Student: The target is a DUF3224 domain-containing protein from Haloferax, possibly just one domain of it: MSPHPNRRTGATHARGHTSTRRALLRVIGGTALLGSVPAVASAQQPQMGTGTGQITNLEITNTRYADGVRHEDRHLEGTISGTLDGTFEEDVSGTVFPSGRVVLHGTMTFTGQVADCGTGTLHLKVSGQGTVTDPAGPIVDSTVRVVDQAANTLNVTGQGTVRQEGPNLSYDVQYRCR

The starting design is a 70-residue minibinder: LKGKPYKMTINYNLVEEPEEPHQLFTQEEVRAMSFDELILRVLEIQKQGKRVIVRDDEGKLYEITVEELD

Predicted complex (target, then binder):
Amino acid sequence: MSPHPNRRTGATHARGHTSTRRALLRVIGGTALLGSVPAVASAQQPQMGTGTGQITNLEITNTRYADGVRHEDRHLEGTISGTLDGTFEEDVSGTVFPSGRVVLHGTMTFTGQVADCGTGTLHLKVSGQGTVTDPAGPIVDSTVRVVDQAANTLNVTGQGTVRQEGPNLSYDVQYRCR
Amino acid sequence: LKGKPYKMTINYNLVEEPEEPHQLFTQEEVRAMSFDELILRVLEIQKQGKRVIVRDDEGKLYEITVEELD
């Protein structure tokens, strides 16, 4: 029985840690914690973060229609709480299909505190898709990833997912402080 | 919207219904409009000198404004 849920089991790396073969390791009781720390004299373990956010202002501009498809730019501003605690601005370009499906991509700038990593500014790339159920209340699932390290004032890397339901956001991220 | 560029702004910072003249919609009424219908309706109301306010299903308020660009 060779395969461990490497890539296969989904959890590609983005997630899961199925603790597979470790079915046994789990047994190693209290130590199970895969000494994620000690042995890491040189390794940096990713940390998990969660939280919520609120969009406080949304601007939709530059709308054009071609072949039944609407193209638009969106600028969002808001607040974030939880592991990330601060404010954000986001600029995305989007395409709305006749079915109401939307896809979007762009960038986000976060300013605030990241857990124990400190306070500063991070730039993130955003890519998402969803459905417009009414003009003011889309449901969108996005991925985000810290980019542009030279412009950031926080030494943090990471990536995650964000769900938007109208003005409400919820997120799960993996990150590392440096 | 015939290729015209518009800017629609949704401000979620509204704490209470304004005393200035305004049209109040329910979230259900907004949900029944298409994007283009909403833009045109908001423009019509704004031309009457009124603000457009929506009360969502939780009782919270937000304001919609539309500006023609160019």

How does it sit?

Tutor: Every structure and outcome here is a computer prediction, not a measurement. The binder's first strand pairs with a target strand: binder M8, I10 and the following loop's Y12 form backbone hydrogen bonds with target I60, L58 and T56, respectively. From the binder's helices, R31 makes a salt bridge with target D134, F35 rests against I60, T63 and R70, D36 hydrogen-bonds to Y65, and L38 meets P135.

Student: The first trial changes the binder's Y to F at position 6. Does that strengthen predicted binding?

Tutor: Yes, it does. Both rings, in the first strand, only graze target I60, T61 and N62. Binder R31 gains contact with target T133, but the contacts don't really explain why removing the hydroxyl helps. This becomes the current lead.

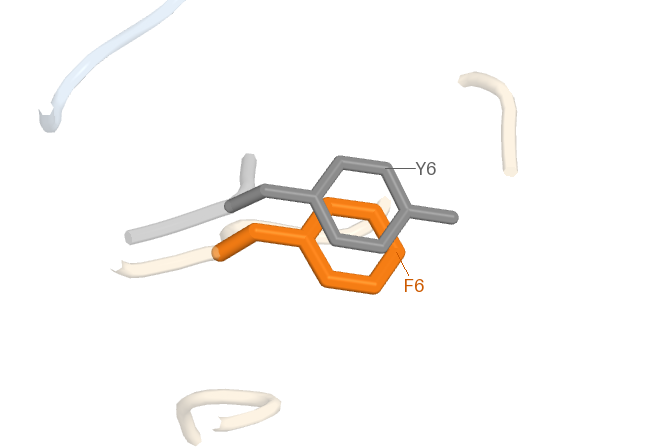
Y to F at binder position 6, with the old side chain gray and the new orange; target residues, blue in these close-ups, are too distant to appear. Here and below, any dashes link polar atoms that lie close in one sampled model; the discussion ignores those that don't recur across predictions.

Student: Does modelled binding survive L to N at position 38 intact?

Tutor: No, it weakens. This second-helix residue still touches target P135, but a polar amide probably suits proline's nonpolar ring less well. Binder F35 also loses target I60. The current lead keeps leucine.

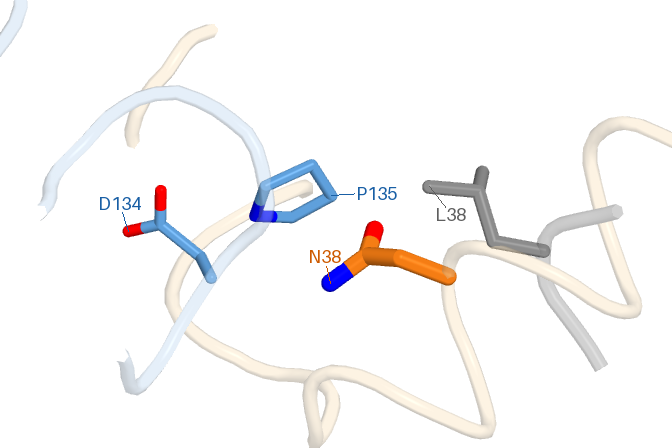
L to N at binder position 38, beside target D134 and P135.

Student: How would you classify the predicted effect of N to E at position 11 with L to I at position 38?

Tutor: Strongly detrimental, so both are dropped. Binder N11, in the first strand, brushed target T56 and N57, while L38 lay against P135. The variant has no reliable placement, leaving it unclear whether the added charge or the altered branching is responsible.

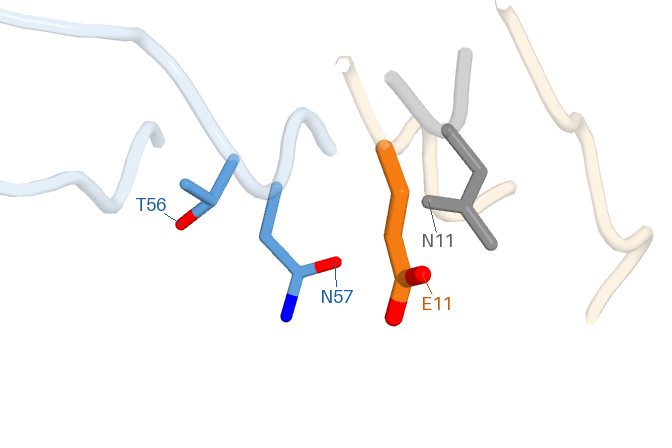
N to E at binder position 11, near target T56 and N57.

Student: Do I to L at position 10 and Q to D at position 27 strengthen computed binding?

Tutor: No, it gets much weaker. Binder L10 keeps the backbone bond and touches target L58 and A136, but loses P135. In the first helix, D27 gives up glutamine's faint contact with target D134 and G137. Poorer packing or repulsion from D134 could contribute; neither replacement stays.

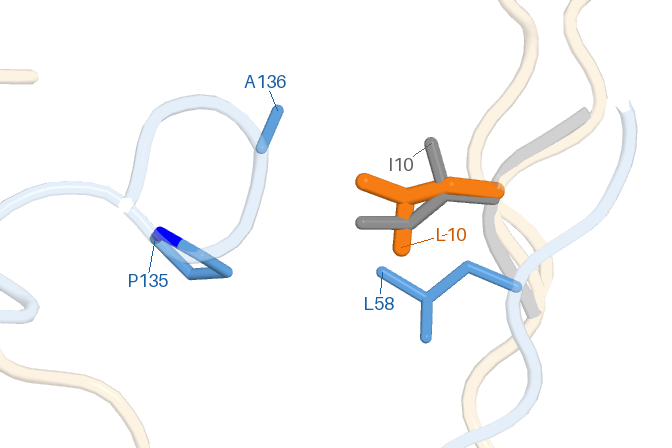
I to L at binder position 10, with the old binder overlaid on the new pose, near target L58, P135 and A136.

Student: Does the current lead's predicted binding survive M to K at position 8?

Tutor: No, it weakens sharply, and no dependable pose emerges. Binder M8 lay against target I60 and P135, where lysine's charge would probably be costly to bury. Methionine stays.

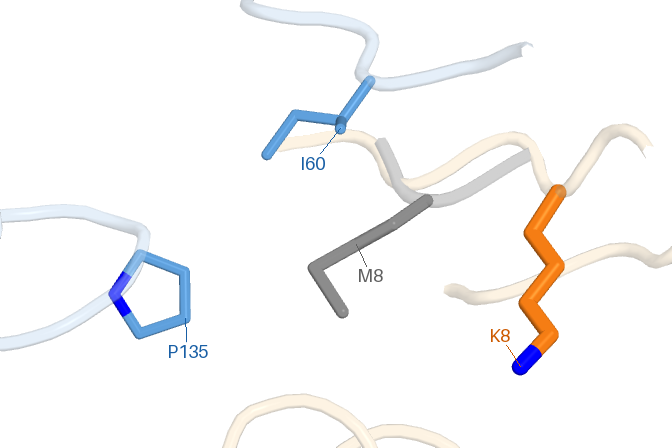
M to K at binder position 8, overlaid on the earlier pose, beside target I60 and P135.

Student: Are F to I at position 35 and D to V at position 36 predicted to be enhancing, neutral or detrimental?

Tutor: Strongly detrimental. Binder I35 retains target R70 but loses I60 and T63, while V36 touches target Y65 without aspartate's hydrogen bond. Either loss could matter, and the pair is discarded.

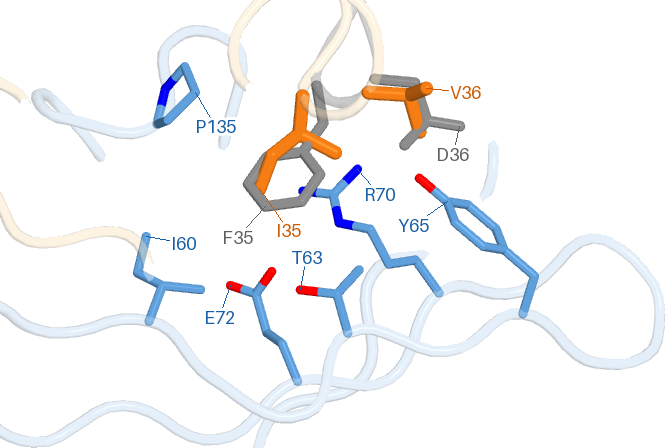
F to I and D to V at binder positions 35 and 36, with target I60, T63, Y65 and R70.

Student: Do I to V at position 10 and F to Y at position 35 strengthen modelled binding?

Tutor: No, it gets weaker. The smaller binder V10 loses target P135. Binder Y35 hydrogen-bonds to target T63 and reaches P135, but leaves I60, and binder R31 loses its salt bridge. The gains apparently don't cover the losses, so the current lead stands.

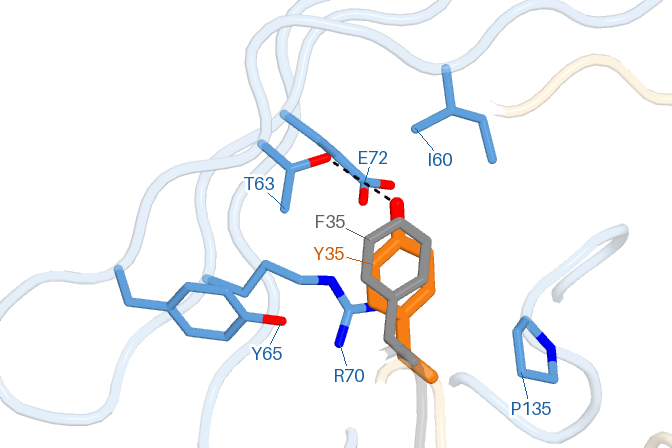
F to Y at binder position 35, among target I60, T63, R70 and P135.

Student: Does computed binding survive I to W at position 10 with Y to L at position 12?

Tutor: No, it falls steeply. The binder shifts along the target strand: W10 takes over Y12's backbone bond to target T56, and binder F6 replaces M8 opposite target I60. Binder L12 is left against target Q54 and P167. Perhaps the large ring seeks the site tyrosine vacated. Neither replacement is kept.

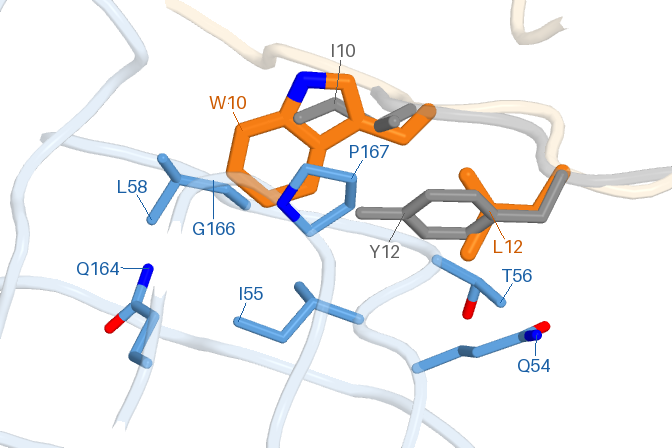
I to W and Y to L at binder positions 10 and 12, with the old binder overlaid on the new pose, near target I55, T56, L58 and P167.

Student: How would you classify the predicted effect of F to H at position 35?

Tutor: Neutral. Binder H35 still lies against target T63 and R70, and a new hydrogen bond to T63 may offset losing I60. A polar ring seems acceptable here, though the current lead keeps phenylalanine.

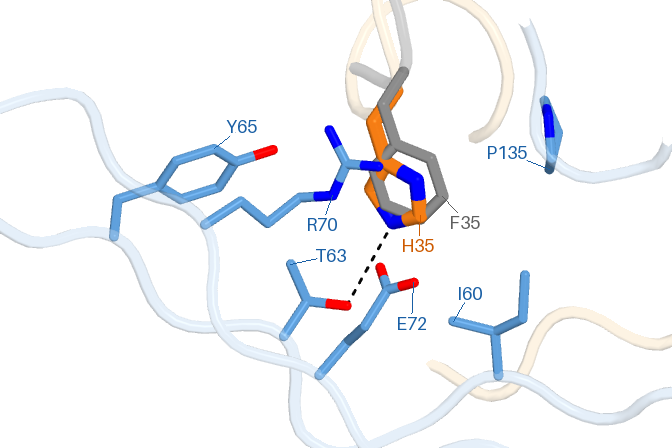
F to H at binder position 35, among target I60, T63 and R70.

Student: Do I to N at position 10 and F to V at position 35 strengthen predicted binding?

Tutor: No, it becomes far weaker, with no trustworthy pose. Binder I10 faced the nonpolar target L58, P135 and A136, unlikely partners for an amide, and valine lacks F35's reach across target I60, T63 and R70. Their effects can't be separated, and both are dropped.

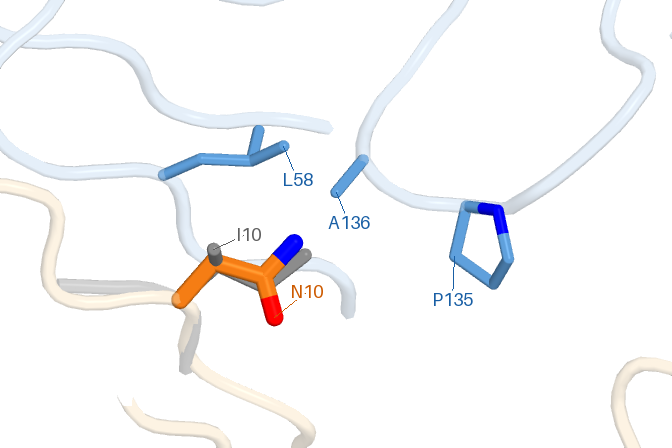
I to N at binder position 10, overlaid on the earlier pose, near target L58, P135 and A136.

Student: Does modelled binding survive Y to W at position 12 with K to Q at position 60?

Tutor: Yes, and it improves. Binder W12 keeps the backbone bond to target T56 and the contacts with I55 and P167. It gives up tyrosine's hydrogen bond to the A136 backbone but spreads over N57, L58 and A136. Binder Q60, in the fourth strand, skims target Q54 and P167, where lysine had no lasting contact. The broader ring plausibly helps, though it isn't isolated here. Both enter the current lead.

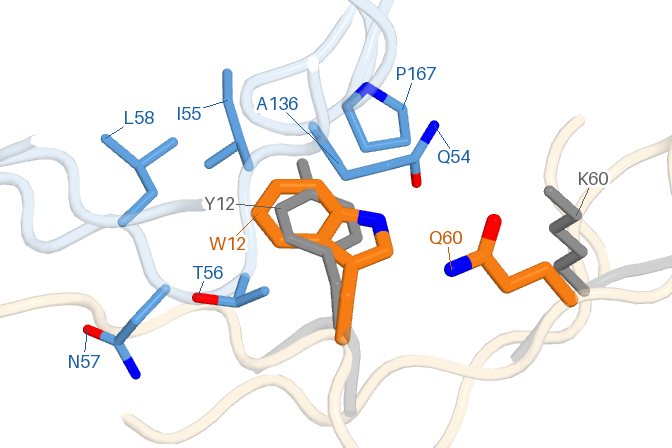
Y to W and K to Q at binder positions 12 and 60, near target Q54, I55, T56, L58, A136 and P167.

Student: What is the predicted effect of N to E at position 13 with E to K at position 58?

Tutor: Enhancing. Both sit in binder loops. E13 grazes target T56 just as asparagine did, and K58 lightly touches target N168, where glutamate had no stable contact. Such faint contacts don't explain the gain. The current lead takes both.

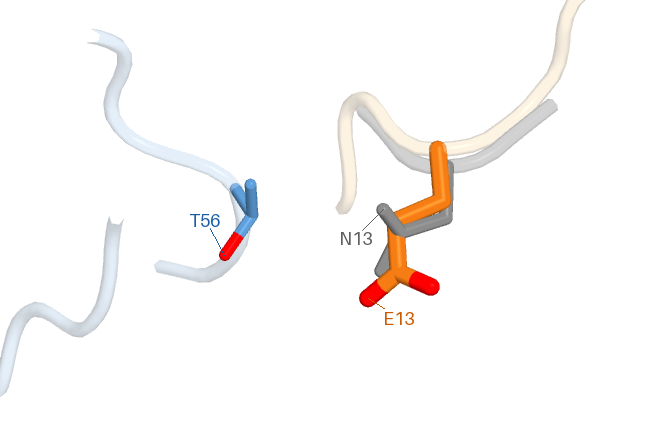
N to E at binder position 13, near target T56.

Student: Do F to N at position 6 and R to S at position 31 strengthen computed binding?

Tutor: No, it weakens greatly, and the placement becomes uncertain. In the current lead, binder F6 rests on target T63, while R31 contacts target T133 and pairs with D134. Serine cannot make that salt bridge, but losing the ring may matter too. Both are rejected.

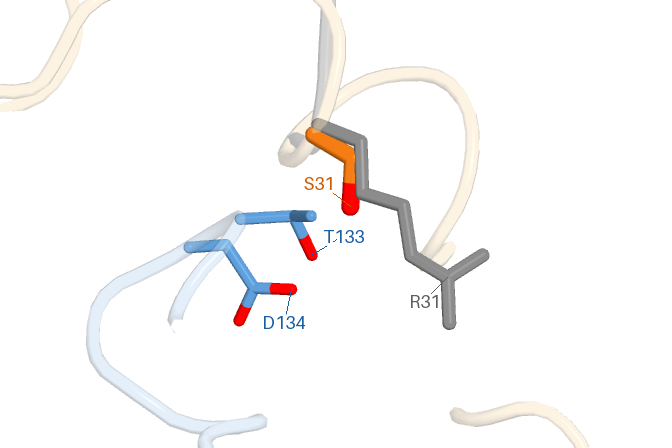
R to S at binder position 31, overlaid on the earlier pose, beside target T133 and D134.

Student: Does predicted binding survive D to M at position 36 intact?

Tutor: No, it drops sharply, leaving no convincing pose. Binder D36 touched and hydrogen-bonded to target Y65. Methionine, like valine earlier, is a poor partner for that hydroxyl, suggesting the polar contact matters. Aspartate stays.

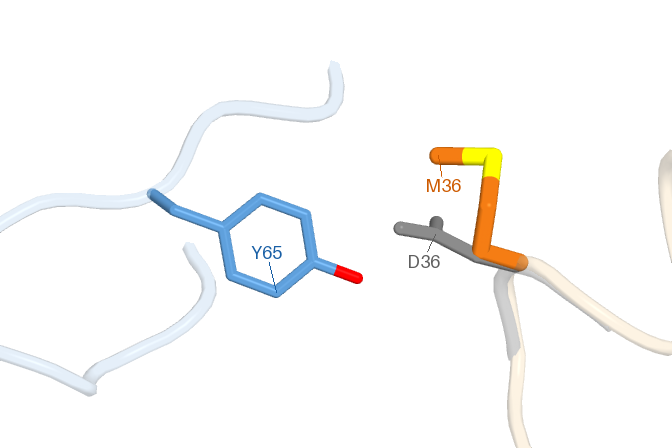
D to M at binder position 36, overlaid on the earlier pose, beside target Y65.

Student: Is W to F at position 12 modelled as enhancing, neutral or detrimental?

Tutor: Strongly detrimental. The pose shifts, and binder F12 keeps target I55, P167 and the T56 backbone bond but loses L58 and A136. Phenylalanine offers neither tryptophan's breadth nor tyrosine's hydroxyl, which may explain the drop. Tryptophan stays.

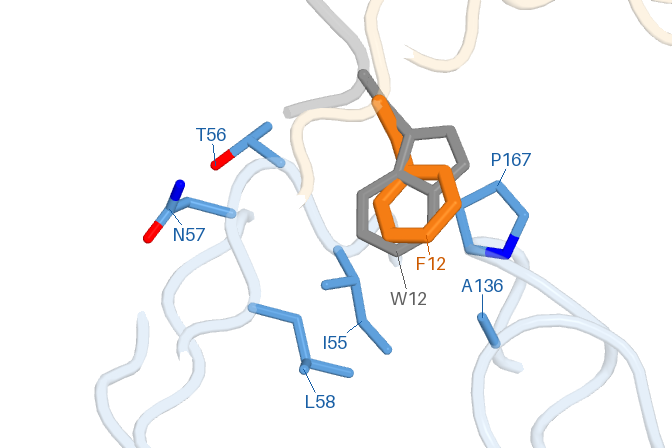
W to F at binder position 12, among target I55, T56, L58, A136 and P167.

Student: Which design is best overall?

Tutor: The one carrying F6, W12, E13, K58 and Q60, which has a confidently modelled interface and is predicted to bind far better than the start: LKGKPFKMTINWELVEEPEEPHQLFTQEEVRAMSFDELILRVLEIQKQGKRVIVRDDKGQLYEITVEELD

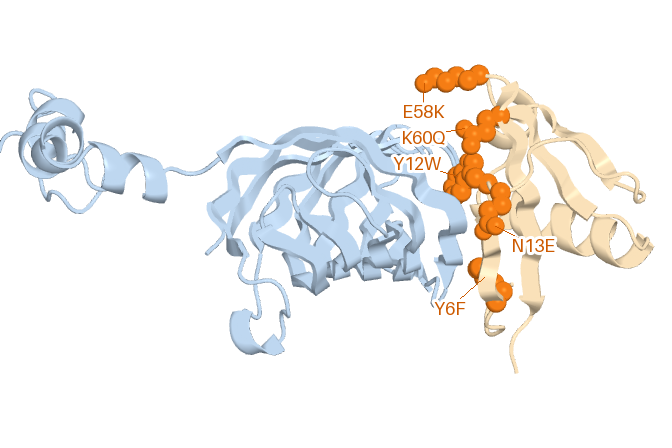
The final complex, with the target pale blue, the binder pale orange and side chains that differ from the start as orange spheres.

Student: So what does this target want from a binder?

Tutor: The predictions favor backbone pairing with target T56, L58 and I60, supported by nonpolar side chains: binder M8 against target I60 and P135, I10 against L58, P135 and A136, and a broad W12 reaching I55, L58, A136 and P167. They also prefer phenylalanine to tyrosine at binder position 6.

On the binder's helices, they favor R31 opposite target D134, a phenylalanine or histidine ring at 35 against T63 and R70, D36 bonding to Y65, and nonpolar L38 on P135.

They argue against lysine at binder position 8, phenylalanine at 12, nonpolar residues at 36 and asparagine at 38. Replacing binder I10 or R31, or removing the ring at 35, also looks risky, though that evidence comes only from paired replacements.